Target, the lipoyl-binding domain-containing protein from Thermodesulfobacteriota: MITLIQVPRHAAGLMNRVPKKIRRIILIEWLKKDGEPVDDGEPVVVLNTVKASIEMVSEASGHTFHLLKVGDRVVVGDILGVVADNRAEFLEYKKHNLNNLV

Starting nanobody, numbered sequentially rather than by an antibody scheme: QVQLVESGGGLVQAGGSLRLSCAASGFTFNASVMGWYRQAPGKEREFVAAIDLPYGFLYYADSVKGRFTISRDNAKNTVYLQMNSLKPEDTAVYYCAVSTENVWDMLNRTTYWGQGTQVTVSS

This is the structural model for those sequences.
Amino acid sequence: MITLIQVPRHAAGLMNRVPKKIRRIILIEWLKKDGEPVDDGEPVVVLNTVKASIEMVSEASGHTFHLLKVGDRVVVGDILGVVADNRAEFLEYKKHNLNNLV
Amino acid sequence: QVQLVESGGGLVQAGGSLRLSCAASGFTFNASVMGWYRQAPGKEREFVAAIDLPYGFLYYADSVKGRFTISRDNAKNTVYLQMNSLKPEDTAVYYCAVSTENVWDMLNRTTYWGQGTQVTVSS
Repeated sequence: MITLIQVPRHAAGLMNRVPKKIRRIILIEWLKKDGEPVDDGEPVVVLNTVKASIEMVSEASGHTFHLLKVGDRVVVGDILGVVADNRAEFLEYKKHNLNNLV
Repeated sequence: QVQLVESGGGLVQAGGSLRLSCAASGFTFNASVMGWYRQAPGKEREFVAAIDLPYGFLYYADSVKGRFTISRDNAKNTVYLQMNSLKPEDTAVYYCAVSTENVWDMLNRTTYWGQGTQVTVSS
């Protein structure tokens, strides 16, 4: 089962009083290595906005797989990585979702 | 009615630690965003940390990230702020806050505030 690690809509509220020209969200740290096991509720990734850092937790148990890297700029809705049962499931996800660049 | 009861403030030397507690009642705890703001004399109230209780995401102001940790105890309907490596700049009244509409900007009208607890960090 694939569970997305996705930039939350709530990040927009943290930027509510930040001028549009300086708004940005940066992936600043992966707390789980690529392929590392993770439990439901465990911290996985840290984003930084102009006002605050967001420590995101996993919404499922499985293995953490990275799609973006530390330093990448992101927007609400971007998929940073996934939690998957294993690497084969992750590679199948990538084949169907990212090789078409959609 | 929404009630937030803060405790754990006090006087501490720089480099020390304090743990703040906020016991909550009068709303659905696990459907809310709870957190902490602080206000030093002559300054605007500023965001410190928050927890999205339904999803578990943690939010920290850059000035406290790595030093402060927000957590919860669902059995007690309580949110904690563990404050480590305290600096004189952390001296302020700390307010527990809740938004019952899952809104992150604590300046919105749906935000409820506790009475505040004084934290004083001596150099």

Every structure and binding outcome described here was computed, not measured.

## Design 1

Three CDR2 residues changed: Asp52 to Ala, Tyr55 to Arg and Tyr59 to Lys. Tyr59 had rested against the target's Leu14 and Ile54, while Asp52 and Tyr55 only grazed its His10 and Val57. The design came out far behind in the prediction, with no reliable binding position. A charged lysine may have suited that nonpolar patch poorly.

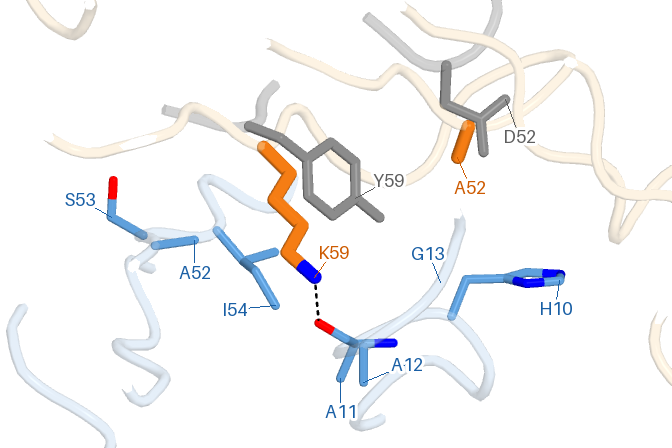
Tyr59 to Lys and Asp52 to Ala near the target's His10 and Ile54, with old side chains gray, new ones orange and target residues blue. In every panel, a dashed line is a polar contact in that particular model; the description keeps to bonds found in a majority of the models.

## Design 2

The changes were Tyr55 to Ser, Leu58 to Lys and, in CDR3, Trp104 to Glu. Tyr55 had brushed the target's Val57, Leu58 had leaned on and paired backbones with its Glu55, and Trp104 had lain against its His10. Predicted affinity rose, and this became the parent sequence. Lys58 kept the backbone bond, and Glu104 lightly touched Arg9, His10 and Gly13. The nanobody's Tyr59 and Asn108 gained hydrogen bonds to His10 and the Gly13 backbone, and its Val103 met His10. Both new charges plausibly complemented nearby target residues.

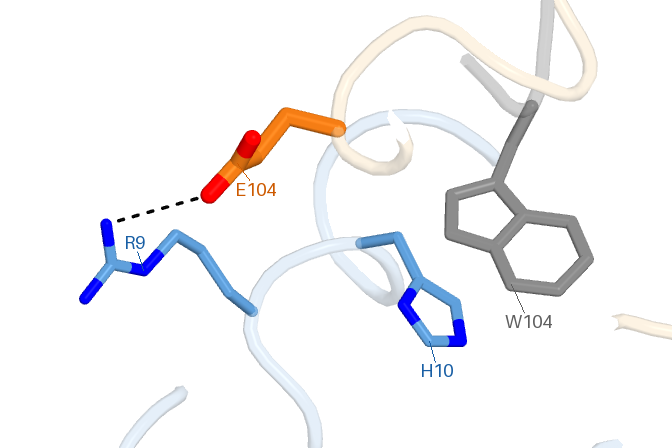
Trp104 to Glu beside the target's Arg9 and His10, with the old binder overlaid on the new pose.

## Design 3

This design combined Gly56 to Leu with Tyr59 to Asn. Gly56 had skimmed the target's Val57, and Tyr59 had covered its His10, Leu14 and Ile54, hydrogen-bonding to the histidine. The pair was predicted to be very harmful, leaving no dependable model of the complex. Small, polar asparagine probably could not replace the ring.

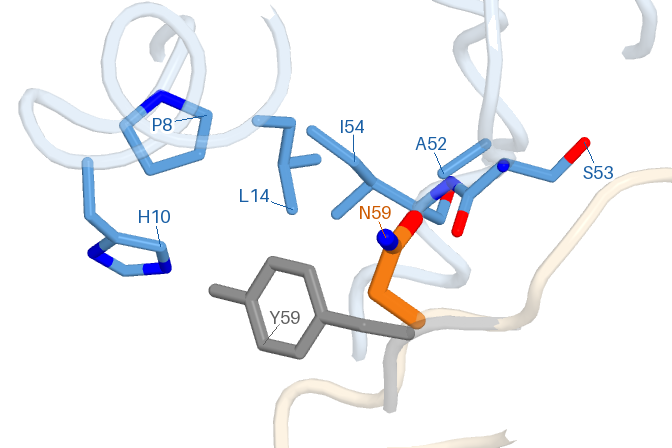
Tyr59 to Asn, overlaid on the parent's pose near the target's His10, Leu14 and Ile54.

## Design 4

Next came Gly56 to Asp, Phe57 to Tyr and Leu107 to Pro. On the target, Gly56 had grazed Val57, Phe57 had nestled against Pro8, Met56 and Val57, and Leu107 had contacted Leu14. Predicted affinity fell sharply, and the nanobody could not be placed with confidence. Aspartate may have been repelled by nearby acidic target residues, or proline may have distorted CDR3.

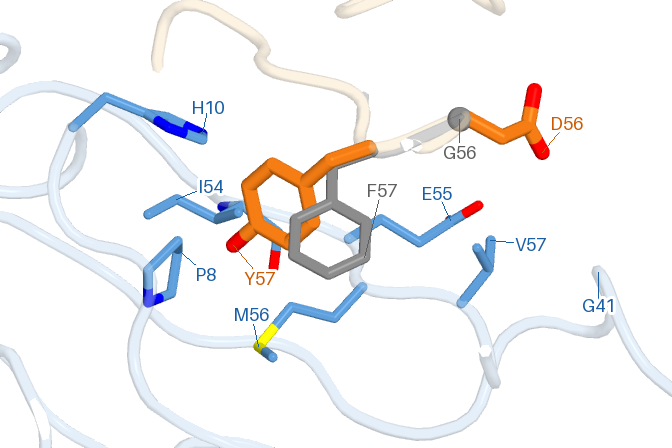
Phe57 to Tyr and Gly56 to Asp, overlaid on the parent's pose near the target's Pro8, Met56 and Val57.

## Design 5

The changes were Gly56 to Arg and Lys58 to Arg, at residues that had brushed the target's Val57 and paired backbones with its Glu55, respectively. The design was predicted to bind more tightly and became the parent sequence. Arg56 lay against Val57 and formed a salt bridge with the target's Asp40, while Arg58 added one with Glu55. These charge pairs apparently outweighed the loss of the hydrogen bonds that the nanobody's Tyr59 and Asn108 had gained earlier.

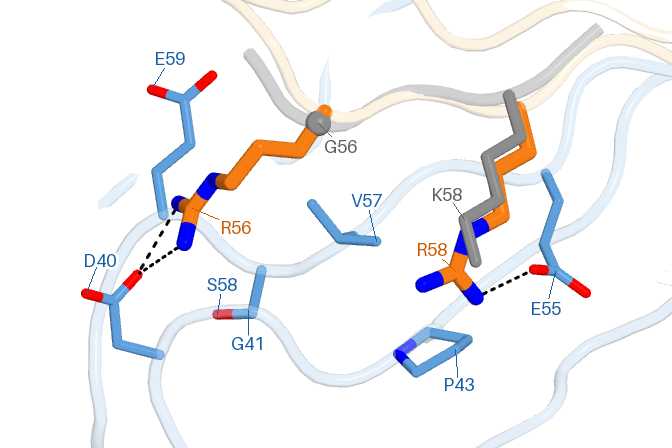
Gly56 to Arg and Lys58 to Arg beside the target's Asp40, Glu55 and Val57.

## Design 6

Tyr59 to Thr was paired with Asn108 to Trp. The tyrosine had sat against the target's Leu14 and Ile54, and the asparagine at the fringe of its Asn16 and Arg17. The result fell far behind in the prediction, with no credible binding arrangement. Threonine may have been too short, or tryptophan too bulky.

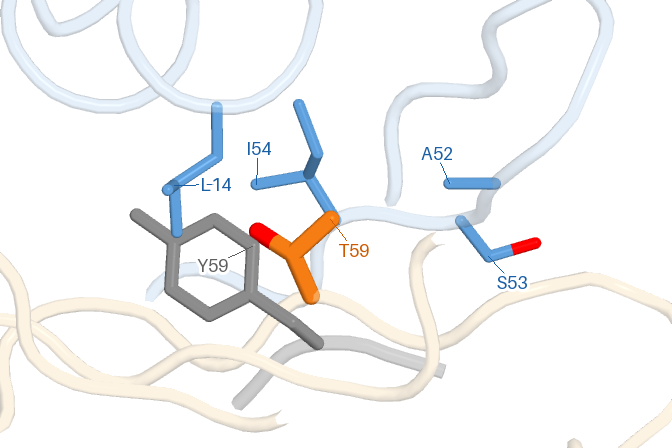
Tyr59 to Thr near the target's Leu14 and Ile54.

## Design 7

The same positions changed again, Tyr59 to Leu and Asn108 to Phe, facing the target's Leu14 and Ile54 and its Asn16 and Arg17, respectively. Predicted affinity dropped steeply, and the complex could not be modelled reliably. Nonpolar character alone may not have sufficed at position 59, although Phe108 could also have been responsible.

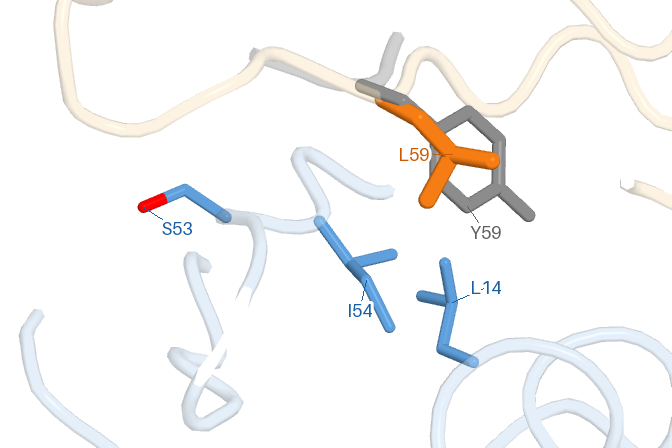
Tyr59 to Leu beside the target's Leu14, Ser53 and Ile54.

## Design 8

This design made Arg56 to Lys, Arg58 to Lys and Tyr59 to Arg. The arginines had formed salt bridges with the target's Asp40 and Glu55, and the tyrosine had covered its Leu14 and Ile54. The set was predicted to be very harmful, and no trustworthy pose emerged. Since an earlier parent had tolerated Lys58, the other changes were likelier causes, especially the charge facing a nonpolar surface.

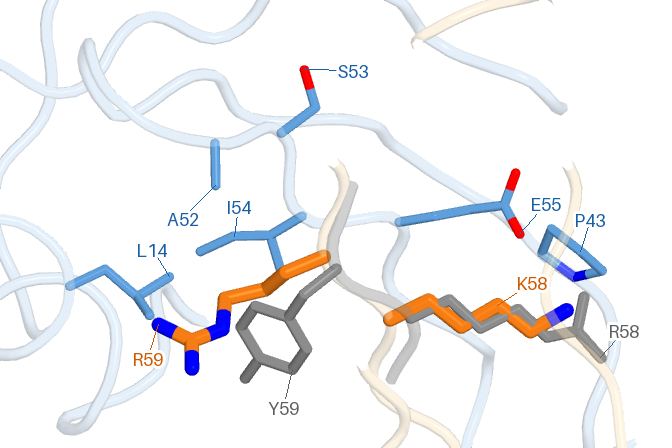
Tyr59 to Arg and Arg58 to Lys, overlaid on the parent's pose near the target's Leu14, Ile54 and Glu55.

## Design 9

Arg56 to Trp came with Phe57 to Pro. Arg56 had engaged the target's Asp40 and Val57, and Phe57 its Pro8, Ile54, Met56 and Val57. The nanobody was predicted to bind far more weakly. Trp56 merely brushed Val57, and Pro57 only skimmed Ile54 and Glu55. Losing both the salt bridge and the ring's broad contact probably explained the drop.

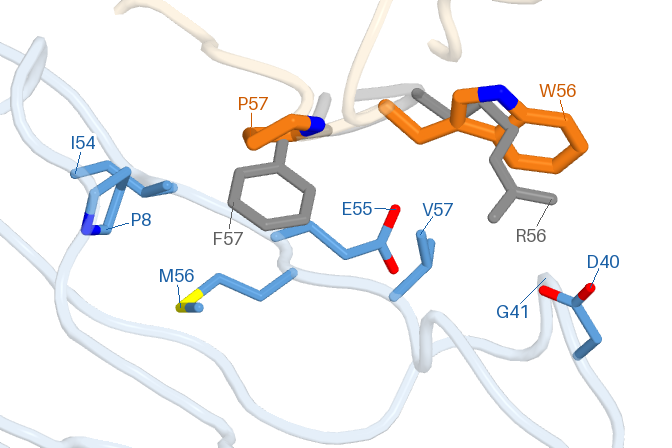
Phe57 to Pro and Arg56 to Trp near the target's Pro8, Asp40, Met56 and Val57.

## Design 10

The changes were Phe29 to Asp, in CDR1, and Phe57 to Tyr. Phe29 had made no lasting target contact, whereas Phe57 had rested against the target's Pro8, Ile54, Met56 and Val57. The design came out ahead in the prediction and became the parent sequence. Tyr57 kept the same neighbors and Asp29 stayed off the interface, so the contacts did not explain the gain. Tyr57 now seemed an unlikely sole cause of design 4's decline.

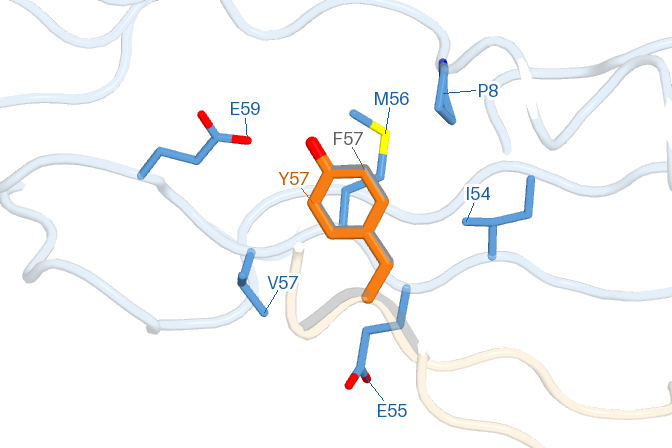
Phe57 to Tyr beside the target's Pro8, Ile54, Met56 and Val57.

## Design 11

This design introduced Asp52 to Ser, Val103 to Thr and Leu107 to Phe. Asp52 had lacked a steady partner, while Val103 and Leu107 had contacted the target's His10 and Leu14. Predicted affinity rose, making this the parent sequence. Ser52 brushed His10, Thr103 made a backbone hydrogen bond to it, and Phe107 had no persistent contact.

In the nanobody's framework, Glu44 gained a salt bridge with the target's Arg17, and Phe47 met Leu14. Tyr57 gained a hydrogen bond to the target's Glu59 but left Ile54, and Glu104 left Gly13. The benefit may have come from this wider resettling.

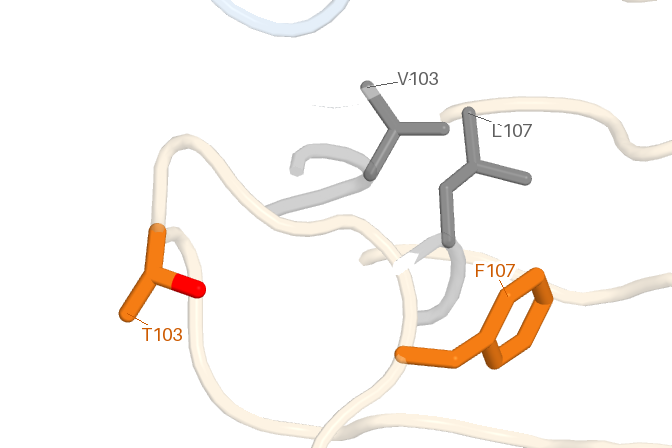
Val103 to Thr and Leu107 to Phe, with the old binder overlaid on the new pose and no target residue close enough to draw.

## Design 12

Arg56 to Gly and Thr103 to Leu replaced a residue salt-bridged to the target's Asp40 and one hydrogen-bonded to its His10. The design came out far behind in the prediction. Gly56 only grazed the target's Val57, and Leu103 its His10. The nanobody's Asp62 also lost its bond to Ser53, and Tyr57 and Glu104 stopped pressing against Glu59 and Ala12. Removing polar anchors in both loops probably loosened the interface.

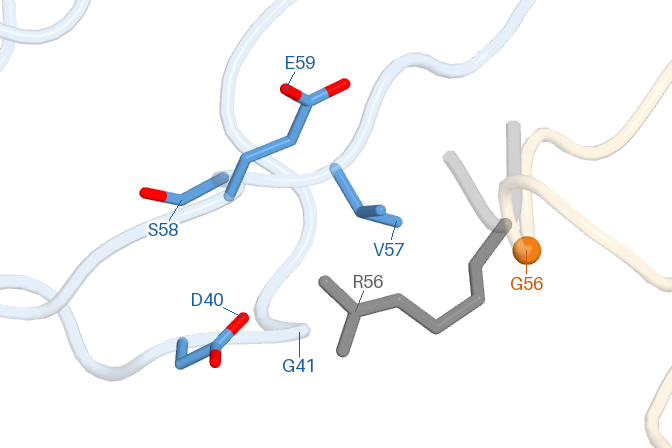
Arg56 to Gly near the target's Asp40, Val57 and Glu59.

## Design 13

Here the changes were Arg56 to Lys and Tyr59 to Ile. Arg56 had paired with the target's Asp40, and Tyr59 had covered its His10, Leu14 and Ile54. Predicted affinity fell a long way. Lys56 switched its salt bridge to the target's Glu59 and paired backbones with Val57, while Ile59 kept Leu14 and Ile54 but missed His10. The nanobody's Tyr57 traded Val57 and its Glu59 bond for His10 and Ile54, and Glu44 lost Arg17. Keeping charge and nonpolar character seemed insufficient without the original shapes.

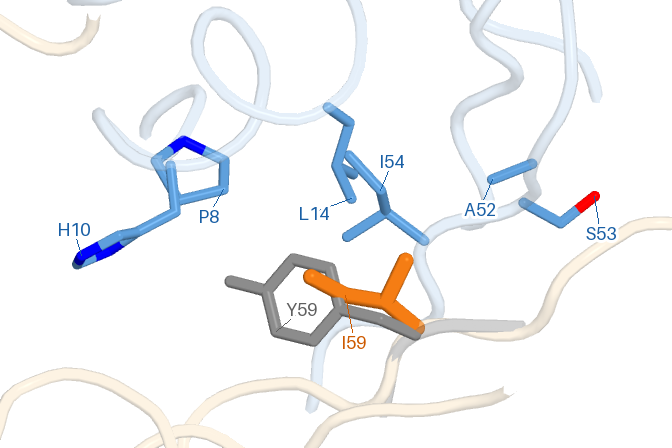
Tyr59 to Ile beside the target's His10, Leu14 and Ile54.

## Design 14

Three neighbors changed: Tyr57 to Leu, Arg58 to Pro and Tyr59 to Trp. On the target, Tyr57 had contacted Pro8, Met56, Val57 and Glu59, Arg58 had held Glu55, and Tyr59 had covered His10, Leu14 and Ile54. The combination was predicted to be very harmful, with no convincing placement. Proline, lacking both a charge and a backbone NH, may have broken the pairing with Glu55.

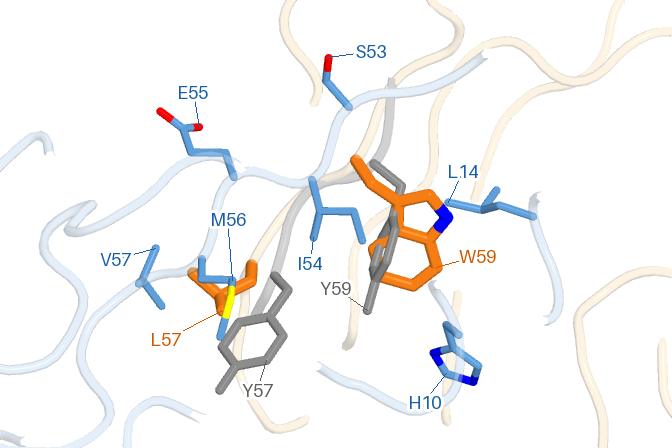
Tyr57 to Leu and Tyr59 to Trp, overlaid on the parent's pose near the target's His10, Leu14, Ile54 and Met56.

## Design 15

The changes were Ser55 to Val, Asp105 to Thr and Met106 to Leu. Ser55 had skimmed the target's Val57 and Glu59, Asp105 had hydrogen-bonded to its Asn16, and Met106 had lain against its His10 and Leu14. The design was predicted to bind more weakly. Leu106 kept those contacts and Val55 still grazed Val57, but Thr105 only brushed Gly13 and Asn16. The nanobody's Arg56 moved from Asp40 to Glu59 and Val57, while Tyr57 lost Val57 and its Glu59 bond. Either the missing Asn16 bond or this CDR2 shift could have been responsible.

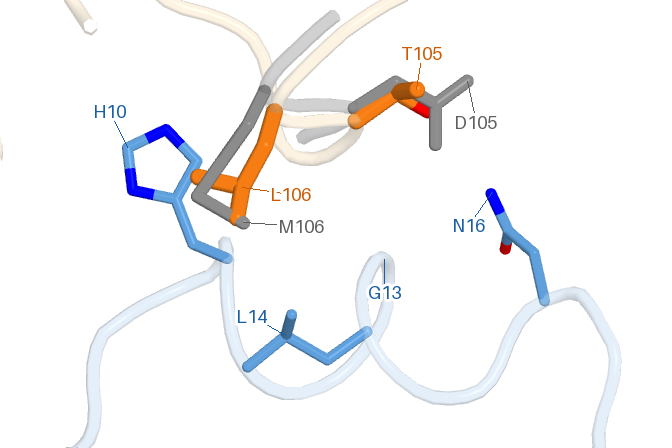
Met106 to Leu and Asp105 to Thr near the target's His10, Leu14 and Asn16.

## Design 16

Arg56 to Pro and Tyr59 to Gln replaced the partner of the target's Asp40 and the ring against its His10, Leu14 and Ile54. Predicted affinity fell sharply, and the binding position became uncertain. Proline could not form the salt bridge, and polar glutamine was probably a poor substitute for the ring.

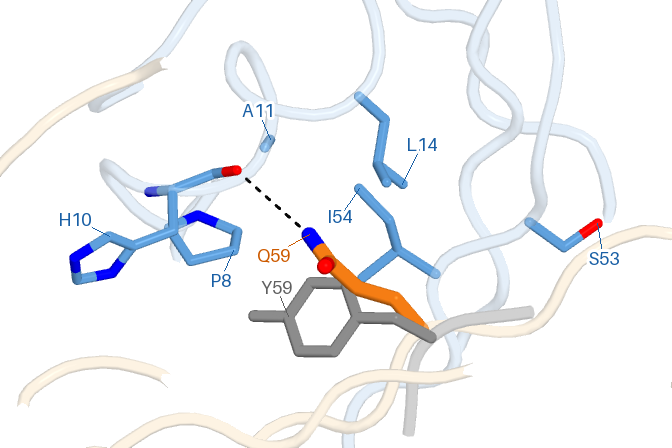
Tyr59 to Gln near the target's His10, Leu14 and Ile54.

## The best design

Design 11, which also carried the changes from designs 2, 5 and 10, was best overall. It came out far ahead of the start in the prediction, with a confidently modelled interface.

Its sequence: QVQLVESGGGLVQAGGSLRLSCAASGFTDNASVMGWYRQAPGKEREFVAAISLPSRYRYYADSVKGRFTISRDNAKNTVYLQMNSLKPEDTAVYYCAVSTENTEDMFNRTTYWGQGTQVTVSS

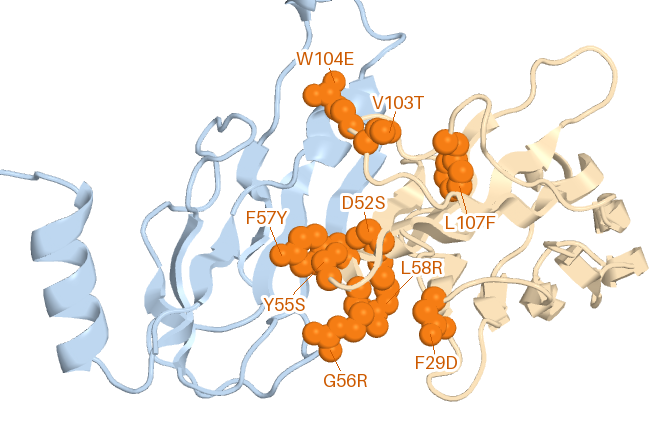
The final complex, with the target pale blue, the nanobody pale orange and side chains that differ from the start as orange spheres.

## What the predictions favor

The predictions favored a CDR2 that lay along the target's Ser53 to Val57 strand, with nanobody residues 58 and 60 pairing backbones with Glu55 and Ser53. Arginines at 56 and 58 suited the target's acidic Asp40 and Glu55, and an aromatic ring at 57 suited its Pro8, Met56 and Val57. Tyr59 covered the target's His10, Leu14 and Ile54. Every design replacing it came out far behind, though always alongside other changes.

In CDR3, the favored arrangement had Thr103 hydrogen-bonded to the target's His10, Asp105 to its Asn16, and nonpolar Met106 against its His10 and Leu14. From the framework, Glu44 paired with the target's Arg17, Phe47 met Leu14, and Asp62 bonded to Asn48 and Ser53. The predictions argued against replacing Tyr59, giving up the Arg56 salt bridge to Asp40, or putting proline at positions 56 to 58.